Changing a nanobody's interface with a bacterial histidine phosphatase family protein

The starting design is a 125-residue nanobody that sets all three CDRs against a bacterial histidine phosphatase family protein. CDR1 sits on a helix, CDR2 covers a neighboring loop, and CDR3 reaches from the helix to the edge of a strand.

Target: MNNEKTIIILIRHGETMANRDGIFRGRKDFPLNKNGILQAQQLAEHIAKKFSLDAIYSGPLSRTTETAAPVAEKFNIPLQIEPRLNNISLGSWEGVPYSEIERKYPEQYHLWLTEPEKLRIPDGETLADVRIRSVESVDESVRKHTGQTIALVSHRAVIKPLIAGLIGLPAPYFWKIHIDNAAYCIIYHNLERGFEIYQSNINSYLGQFVVEEGG

Starting nanobody: QVQLVESGGGVVQPGRSLRLSCAASGSILYVNIMGWYRQAPGKQRELVASITGEYGSTNYADSVKGRFTISRDNSKNTMYLQMNSLKPEDTAVYYCYANIIVPPSPDNQELYRYWGQGTQVTVSS

This is the structural model for those sequences.
């Protein structure tokens, strides 16, 4: 019987120009900007001082891989790519400024701001779709890494539905959970308690934050 | 074994141009992002430019915007940095880097960061 605690460090990628300029991202690959690169370095130094780390996974987009790579280097472990941690697909909204979506699709944009869990974008994913695949990935990870400490680097639109799935939060949850670029949460798992949010939005090592108004 | 091979550095007068190249070779499944850092004497290494693999999204340091252009040869794992209107402040060792996904399998993809050994660019009269 293995009731050892597994520790999950759940990390949001660093800042991109799309975060700063209010652009819908989805699976369009926006690289880290200058501040995002600094954030990734600050994160790596902080994590190396505070944790041991047995494995690190990220989604495939450069903003997640570039955030994760300095952490992996500090621990001399490979960065593993986990497709189920990829960002939500936003279909035709990818790369479009928030203001343009507000003008062209005002009702859907309002739904994004108020009840994004109900939003359906043609050729995109829903938050429920993201919850299912991300929870499946984490369930597999805790079985593989029982008693270990692992890091997962992903996106705001993955982390929030993942948290909701792991601890059973009903909709609406999305705008009730906050995580800054390059900040992290600590999640515990063991067989007796299941998942527990131990700390959220840890950002003390970071300097500047983008205020993301409009979504 | 992945290797990055840089070329194109040298000594030039202000206002002239240089073109750097960086070729990635070895066992490569996918180049996630490539780019250039530079380090001037007494300064920290800074990002100059980067380009993402599939879609070619670029990022530039403010100090080089409009003067430098990063590009990638789609048929090769090679990238280029065209450096126009060079200034003495551009004097540095330029390092290429790449984040590269390597096999062994679809279910076990790993990403590694690789660095070139650096090439000197000197802008002086």
């Amino acid at each position: 019987m293995n009731n050892e605690k597994t520790i999950i460090i759940l990390i949001r990628h660093g800042e991109t120009m799309a975060n700063r300029d209010g652009i819908f991202r989805g699976r369009k690959d926006f690289p880290l900007n200058k501040n995002g690169i600094l954030q990734a370095q600050q994160l790596a130094e902080h994590i190396a001082k505070k944790f041991s780390l047995d494995a690190i996974y990220s989604g495939p987009l450069s903003r997640t891989t570039e955030t994760a790579a300095p952490v992996a280097e500090k621990f001399n472990i490979p960065l593993q790519i986990e497709p189920r941690l990829n960002n939500i697909s936003l279909g035709s909204w990818e790369g479009v400024p928030y203001s343009e979506i507000e003008r062209k699709y005002p009702e859907q944009y309002h739904l994004w701001l108020t009840e994004p869990e109900k939003l359906r974008i043609p050729d995109g994913e829903t938050l429920a779709d993201v919850r299912i695949r991300s929870v499946e990935s984490v369930d597999e990870s805790v079985r593989k890494h029982t008693g270990q400490t692992i890091a997962l680097v992903s996106h705001r639109a993955v982390i929030k539905p993942l948290i909701a799935g792991l601890i059973g939060l009903p909709a609406p949850y999305f705008w009730k959970i906050h995580i800054d670029n390059a900040a992290y949460c600590i999640i515990y798992h063991n067989l007796e308690r299941g998942f527990e949010i131990y700390q959220s939005n840890i950002n003390s090592y970071l300097g500047q934050f983008v205020v993301e108004e409009g979504g | 074994q992945v290797q990055l091979v840089e070329s194109g550095g040298g000594v030039v007068q202000p206002g002239r141009s240089l073109r750097l190249s960086c070729a990635a070779s070895g066992s490569i499944l996918y180049v996630n992002i490539m780019g250039w850092y530079r380090q001037a004497p007494g300064k920290q290494r800074e990002l100059v430019a980067s380009i993402t693999g599939e879609y070619g999204s670029t990022n530039y340091a403010d100090s080089v915007k409009g003067r430098f252009t990063i590009s990638r040869d789609n048929s090769k794992n090679t990238m280029y940095l065209q450096m126009n209107s060079l200034k003495p402040e551009d004097t540095a060792v330029y390092y290429c880097y790449a984040n590269i996904i390597v096999p062994p399998s679809p279910d076990n993809q790993e990403l590694y960061r690789y660095w070139g050994q650096g090439t000197q660019v000197t802008v002086s009269s």

Every structure and binding effect here is a computational prediction, not a measurement. Numbering is sequential along each chain, with no antibody scheme. Each mutant is built on and compared with the best design so far, called the reference.

The first mutant combines N32Y and N108T. In CDR1, N32 rests on target S62 and T65 and hydrogen-bonds to T65 and the P60 backbone, while N108 in CDR3 grazes target Q80. The prediction is a much worse binder, with no reliable pose. Tyrosine may be too bulky for that polar niche, though the changes are not separated.

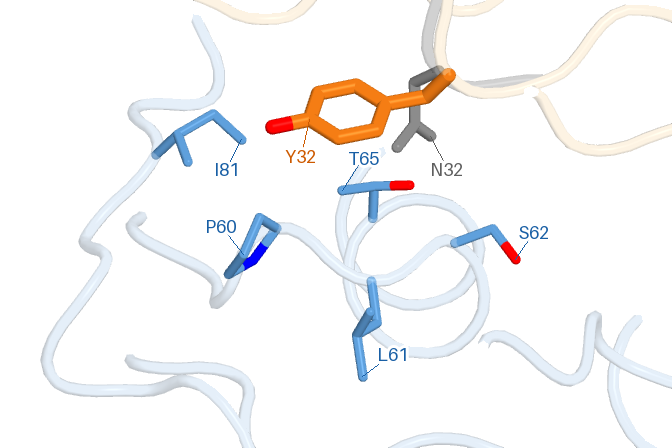
N32Y laid onto the reference pose near target P60, S62 and T65, with the old side chain gray, the new one orange and target residues blue. Here and below, any dashes link polar atoms that lie close in one sampled model; a bond that most other predictions lack is treated as absent in the text.

T52V and N59S alter CDR2, where T52 lies against target D29 and P31 and N59 hydrogen-bonds to the target L32 backbone. Were the binder to take on both, the predicted result would be a large loss of binding. No dependable placement emerges. Serine may be too short to make asparagine's bond.

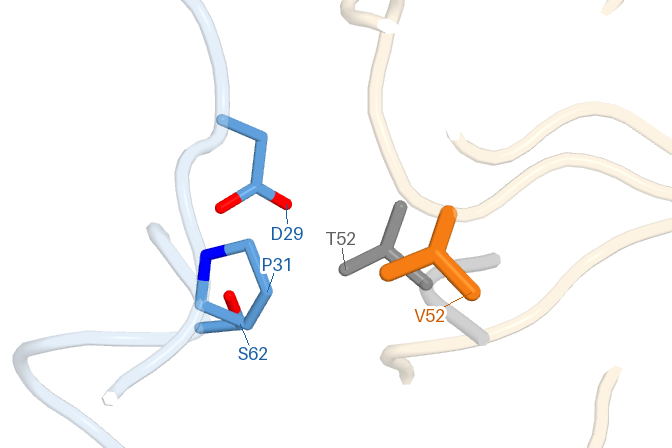
T52V beside target D29, P31 and S62.

Next come I33F and N59P. I33 in CDR1 contacts target S62 and E66, and N59 holds the target L32 backbone. Against the reference, the mutant is at a large predicted disadvantage, and its position is uncertain. Phenylalanine may crowd the helix, and proline has no hydrogen-bond donor.

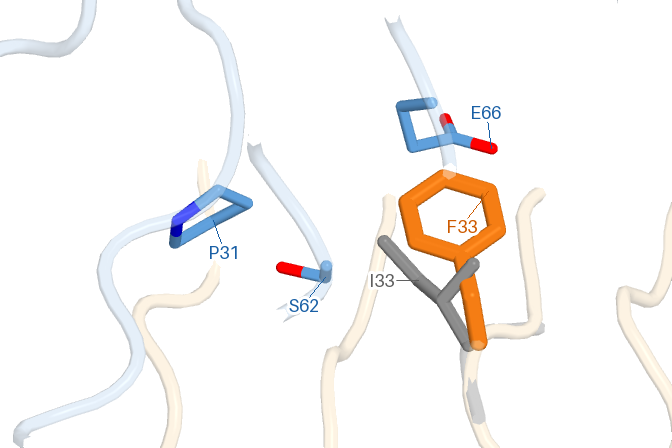
I33F laid onto the reference pose near target P31, S62 and E66.

I33G, Q109L and E110V change that same helix contact and two CDR3 residues: Q109 pairs backbones with target I81, and E110 rests on target P78. This is expected to be a much worse binder, and it finds no convincing pose. Glycine removes the side chain at position 33, a plausible cost.

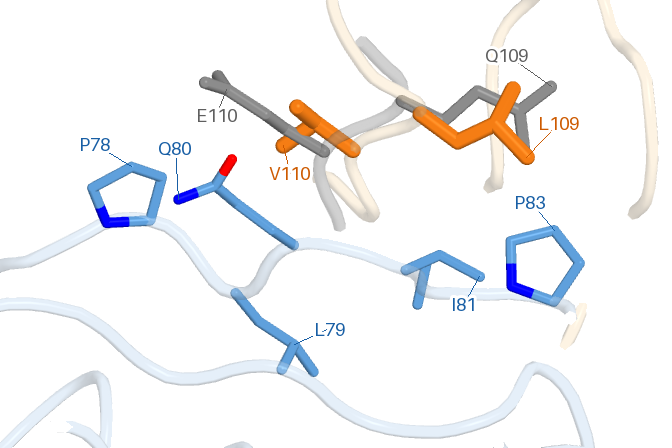
Q109L and E110V along target P78, Q80 and I81.

E110W and L111D replace the contact with target P78 and a leucine that nestles among target T65, L79 and I81 while pairing backbones with L79. With these changes, modelled binding would fall sharply. The new contacts are unresolved, but burying aspartate against hydrophobic side chains is likely expensive.

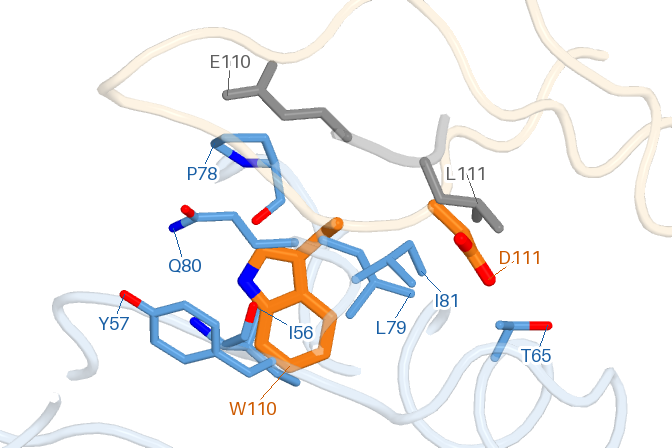
L111D and E110W laid onto the reference pose near target T65, P78, L79 and I81.

N32H and L111M swap the hydrogen-bond partner of target P60 and T65 and the leucine against the target strand. In predicted binding, the advantage goes heavily to the reference. The mutant cannot be placed reliably, suggesting that at one site or both, similar chemistry is no substitute for shape.

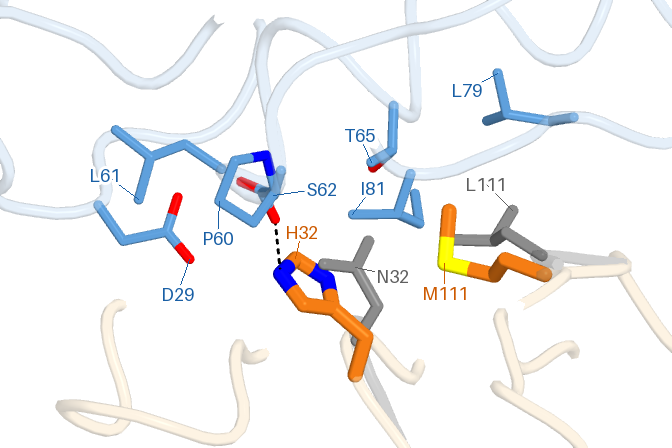
N32H and L111M with target P60, T65, L79 and I81.

Y97R and Y112F are both in CDR3, where Y97 hydrogen-bonds to target E66 and Y112 brushes target P78. The forecast is a worse binder. R97 forms a salt bridge with target E66, and F112 remains peripheral. The new charge pair may not repay the cost of stripping water from arginine.

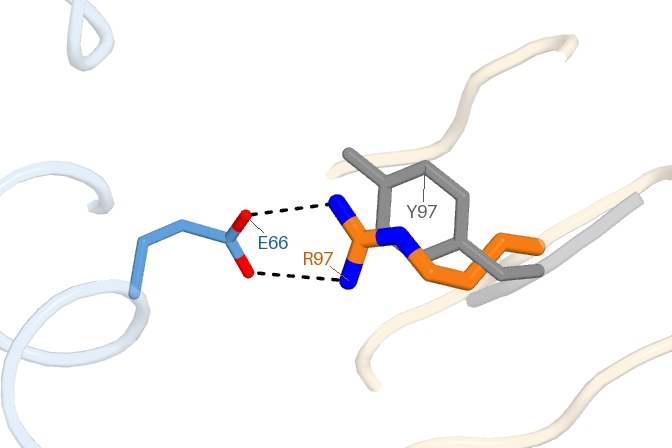
Y97R facing target E66.

I33F, L111K and R113K change the packing on the target helix, the leucine at the strand, and a salt bridge to target E66. Adopting all three would bring a large computed loss. No trustworthy pose remains. Crowding at binder position 33 or a buried charge at 111 could each contribute.

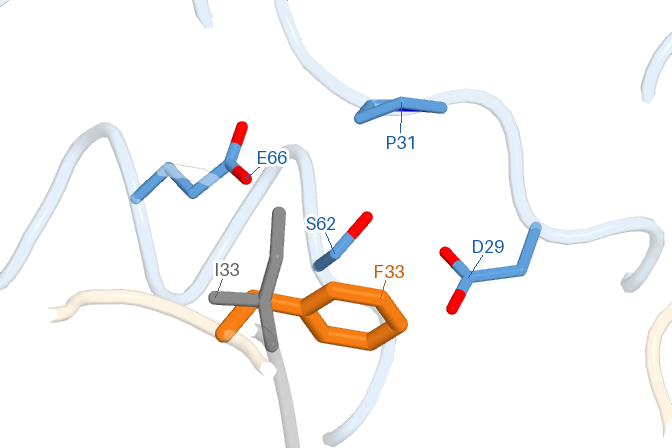
I33F among target D29, P31, S62 and E66.

S57I and E110I replace a CDR2 serine bonded to the target D29 backbone and the glutamate on target P78. Versus the reference, the predicted advantage goes to the mutant, and both changes carry forward. I57 spreads across target K28, D29, F30 and P31, while I110 covers target P78 and Q80. Binder T52 picks up a bond to the D29 backbone, though Y97 loses its bond to target E66. Broader nonpolar contact probably outweighs the lost bonds.

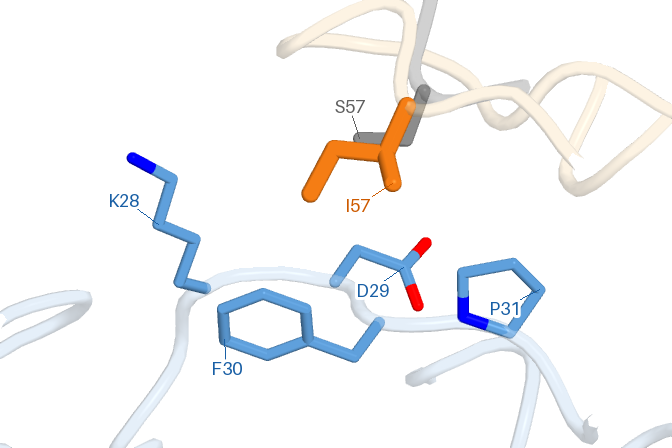
S57I beside target K28, D29, F30 and P31.

I33V, Y55D and N108I alter residues resting on target S62 and E66, K28, and Q80, respectively. The prediction is roughly neutral, so the reference stays. V33 keeps only target S62, I108 merely skims target Q80, and D55 lies against target D29, bonding to its backbone. Binder N32 loses its contact with S62, and T52 its D29 bond and P31 contact, so gains and losses may cancel.

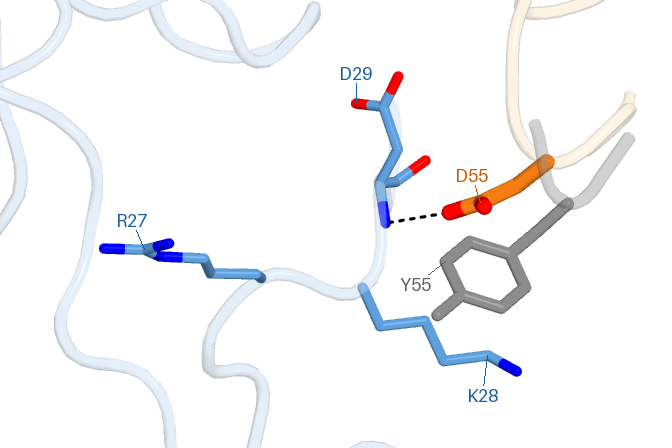
Y55D near target R27, K28 and D29.

Y55D, replacing the CDR2 contact with target K28, now comes with L29Y, at a CDR1 position with no consistent target contact. Were the binder to take on this pair, predicted binding would improve, and both are kept. D55 bonds to the target D29 backbone, while binder Y29 stays off the interface. Binder Y97 regains target E66, N99 loses its bond there, and R113 switches its salt bridge from E66 to E73. The contacts do not reveal which change helps.

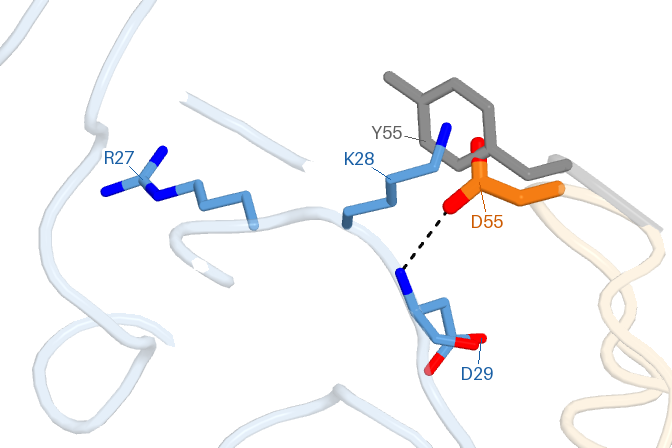
Y55D alongside target R27, K28 and D29.

T52S and G53S sit side by side. T52 touches target D29 and P31 and bonds to the D29 backbone, while G53 just reaches D29. The computed comparison strongly favors the reference, and the mutant has no clear placement. Threonine's methyl group may be needed for packing, or the loop may need glycine's flexibility.

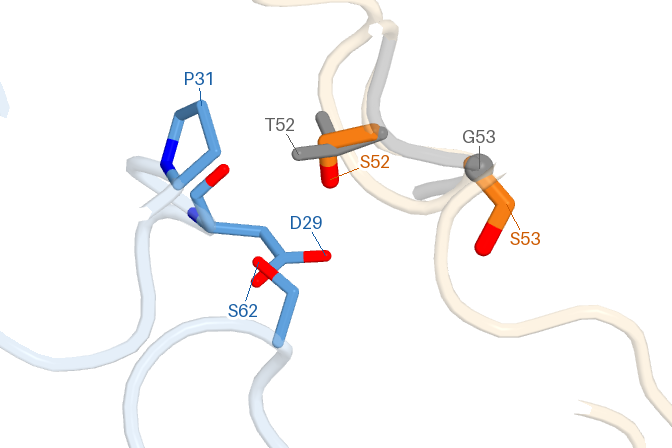
T52S and G53S laid onto the reference pose near target D29, P31 and S62.

N59G, I101L and L111V change the bond to target L32 and two CDR3 side chains on target I81. The expected result is a much worse binder. G59 and L101 make no lasting contact, and V111 keeps only target I81, losing T65 and the L79 pairing. Binder Y97 gains packing on E66, but loosening both loop and strand probably costs more.

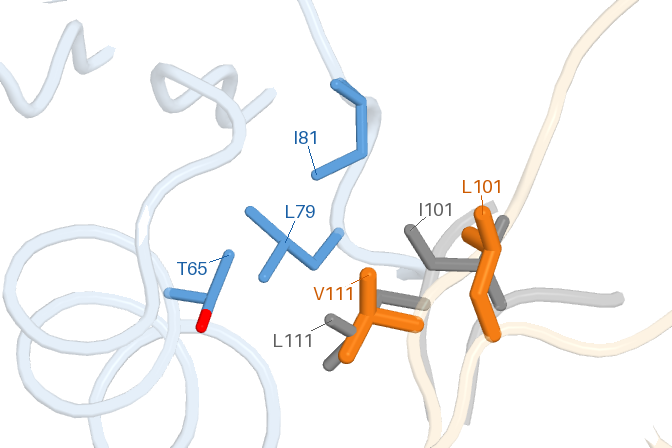
L111V and I101L with target T65, L79 and I81.

E54L, N99L and Q109L introduce three leucines. Binder E54 has no regular partner, N99 only grazes target T65 and E66, and Q109 pairs with and rests on target I81. Taking them on would improve modelled binding, and all three enter the reference. L54 meets target D29, L99 settles on target T65 and E66, and L109 preserves the I81 contacts. Added packing may help, as may removing a negative charge near D29.

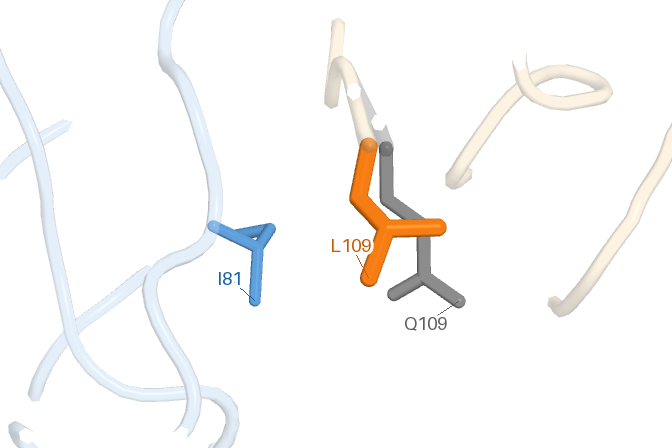
Q109L beside target I81.

N32L and L99I replace the hydrogen-bond partner of target P60 and T65 and the new leucine on target T65 and E66. The predicted advantage lies with the reference by a wide margin. The mutant's pose is undetermined. L32 cannot make asparagine's side-chain bonds, and the branching of I99 may fit poorly.

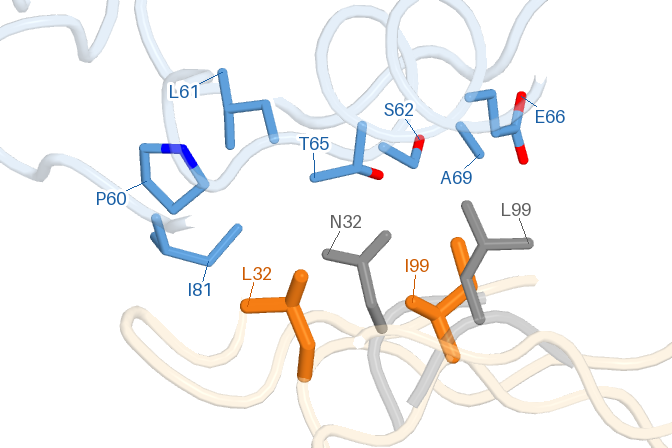
N32L and L99I near target P60, S62, T65 and E66.

L54Q and L111Y change the leucines on target D29 and on target T65, L79 and I81. This is computed to be a worse binder. Q54 keeps target D29 and adds a bond to the R27 backbone. Y111 holds the strand but loses target T65, and binder I101 loses I81, so the ring may disturb nearby packing.

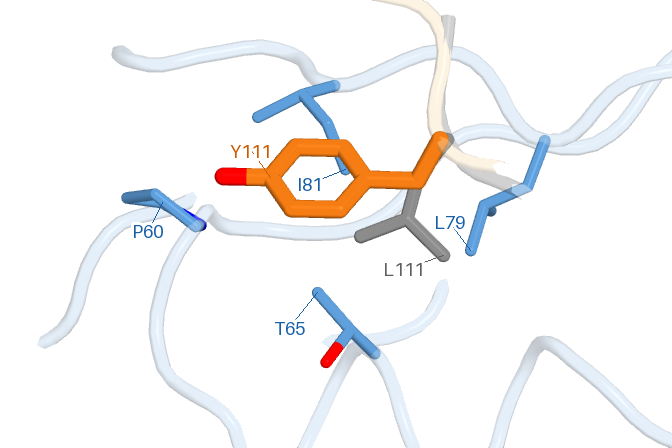
L111Y with target P60, T65, L79 and I81.

S50L and L111F replace a CDR2 serine that skims target P31 and the same strand-facing leucine. Making both changes would cause a large predicted loss. L50 brushes target L32 and I37, F111 retains leucine's contacts, and packing on target E66 passes from binder L99 to Y97. These small shifts do not explain the drop.

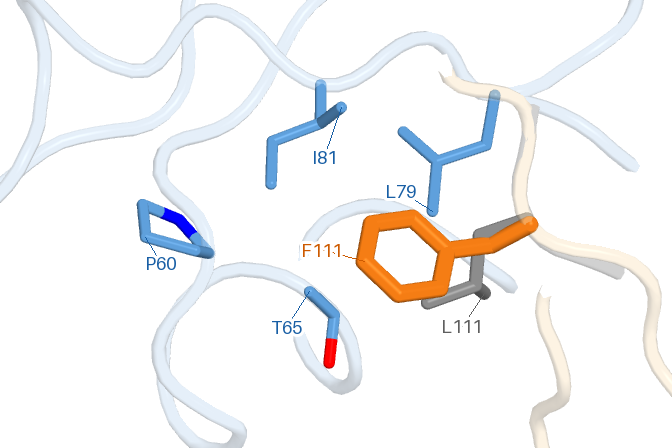
L111F with target P60, T65, L79 and I81.

The best design overall carries L29Y, E54L, Y55D, S57I, N99L, Q109L and E110I. It is predicted to bind far better than the start, with a confidently modelled interface.

Final nanobody: QVQLVESGGGVVQPGRSLRLSCAASGSIYYVNIMGWYRQAPGKQRELVASITGLDGITNYADSVKGRFTISRDNSKNTMYLQMNSLKPEDTAVYYCYALIIVPPSPDNLILYRYWGQGTQVTVSS

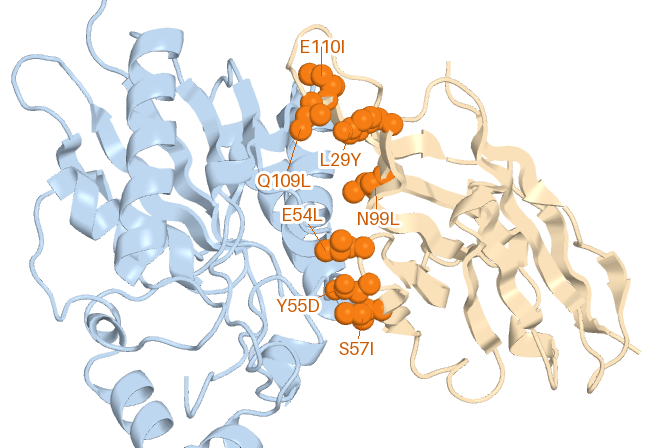
The final complex, with the target pale blue, the binder pale orange and side chains that differ from the start as orange spheres.

For this target, the predictions favor a preserved core with more aliphatic packing around it. On the target helix, that means binder N32 for hydrogen bonds, I33 and L99 for packing, Y97 facing target E66 and R113 facing target E73. Along the target strand, they favor backbone pairing through binder positions 109 and 111, with I101, I110 and L111 supplying hydrophobic contact. On the target's K28 to L32 loop, they favor nonpolar binder L54 and I57, with T52, D55 and N59 bonding to the backbone. Framework L47 covers target I37 and is never varied.

They disfavor replacing binder N32, T52, N59 or L111, even conservatively, putting glycine or phenylalanine at 33, or putting arginine at 97. Every mutant carries several changes, so these preferences are inferred from combinations.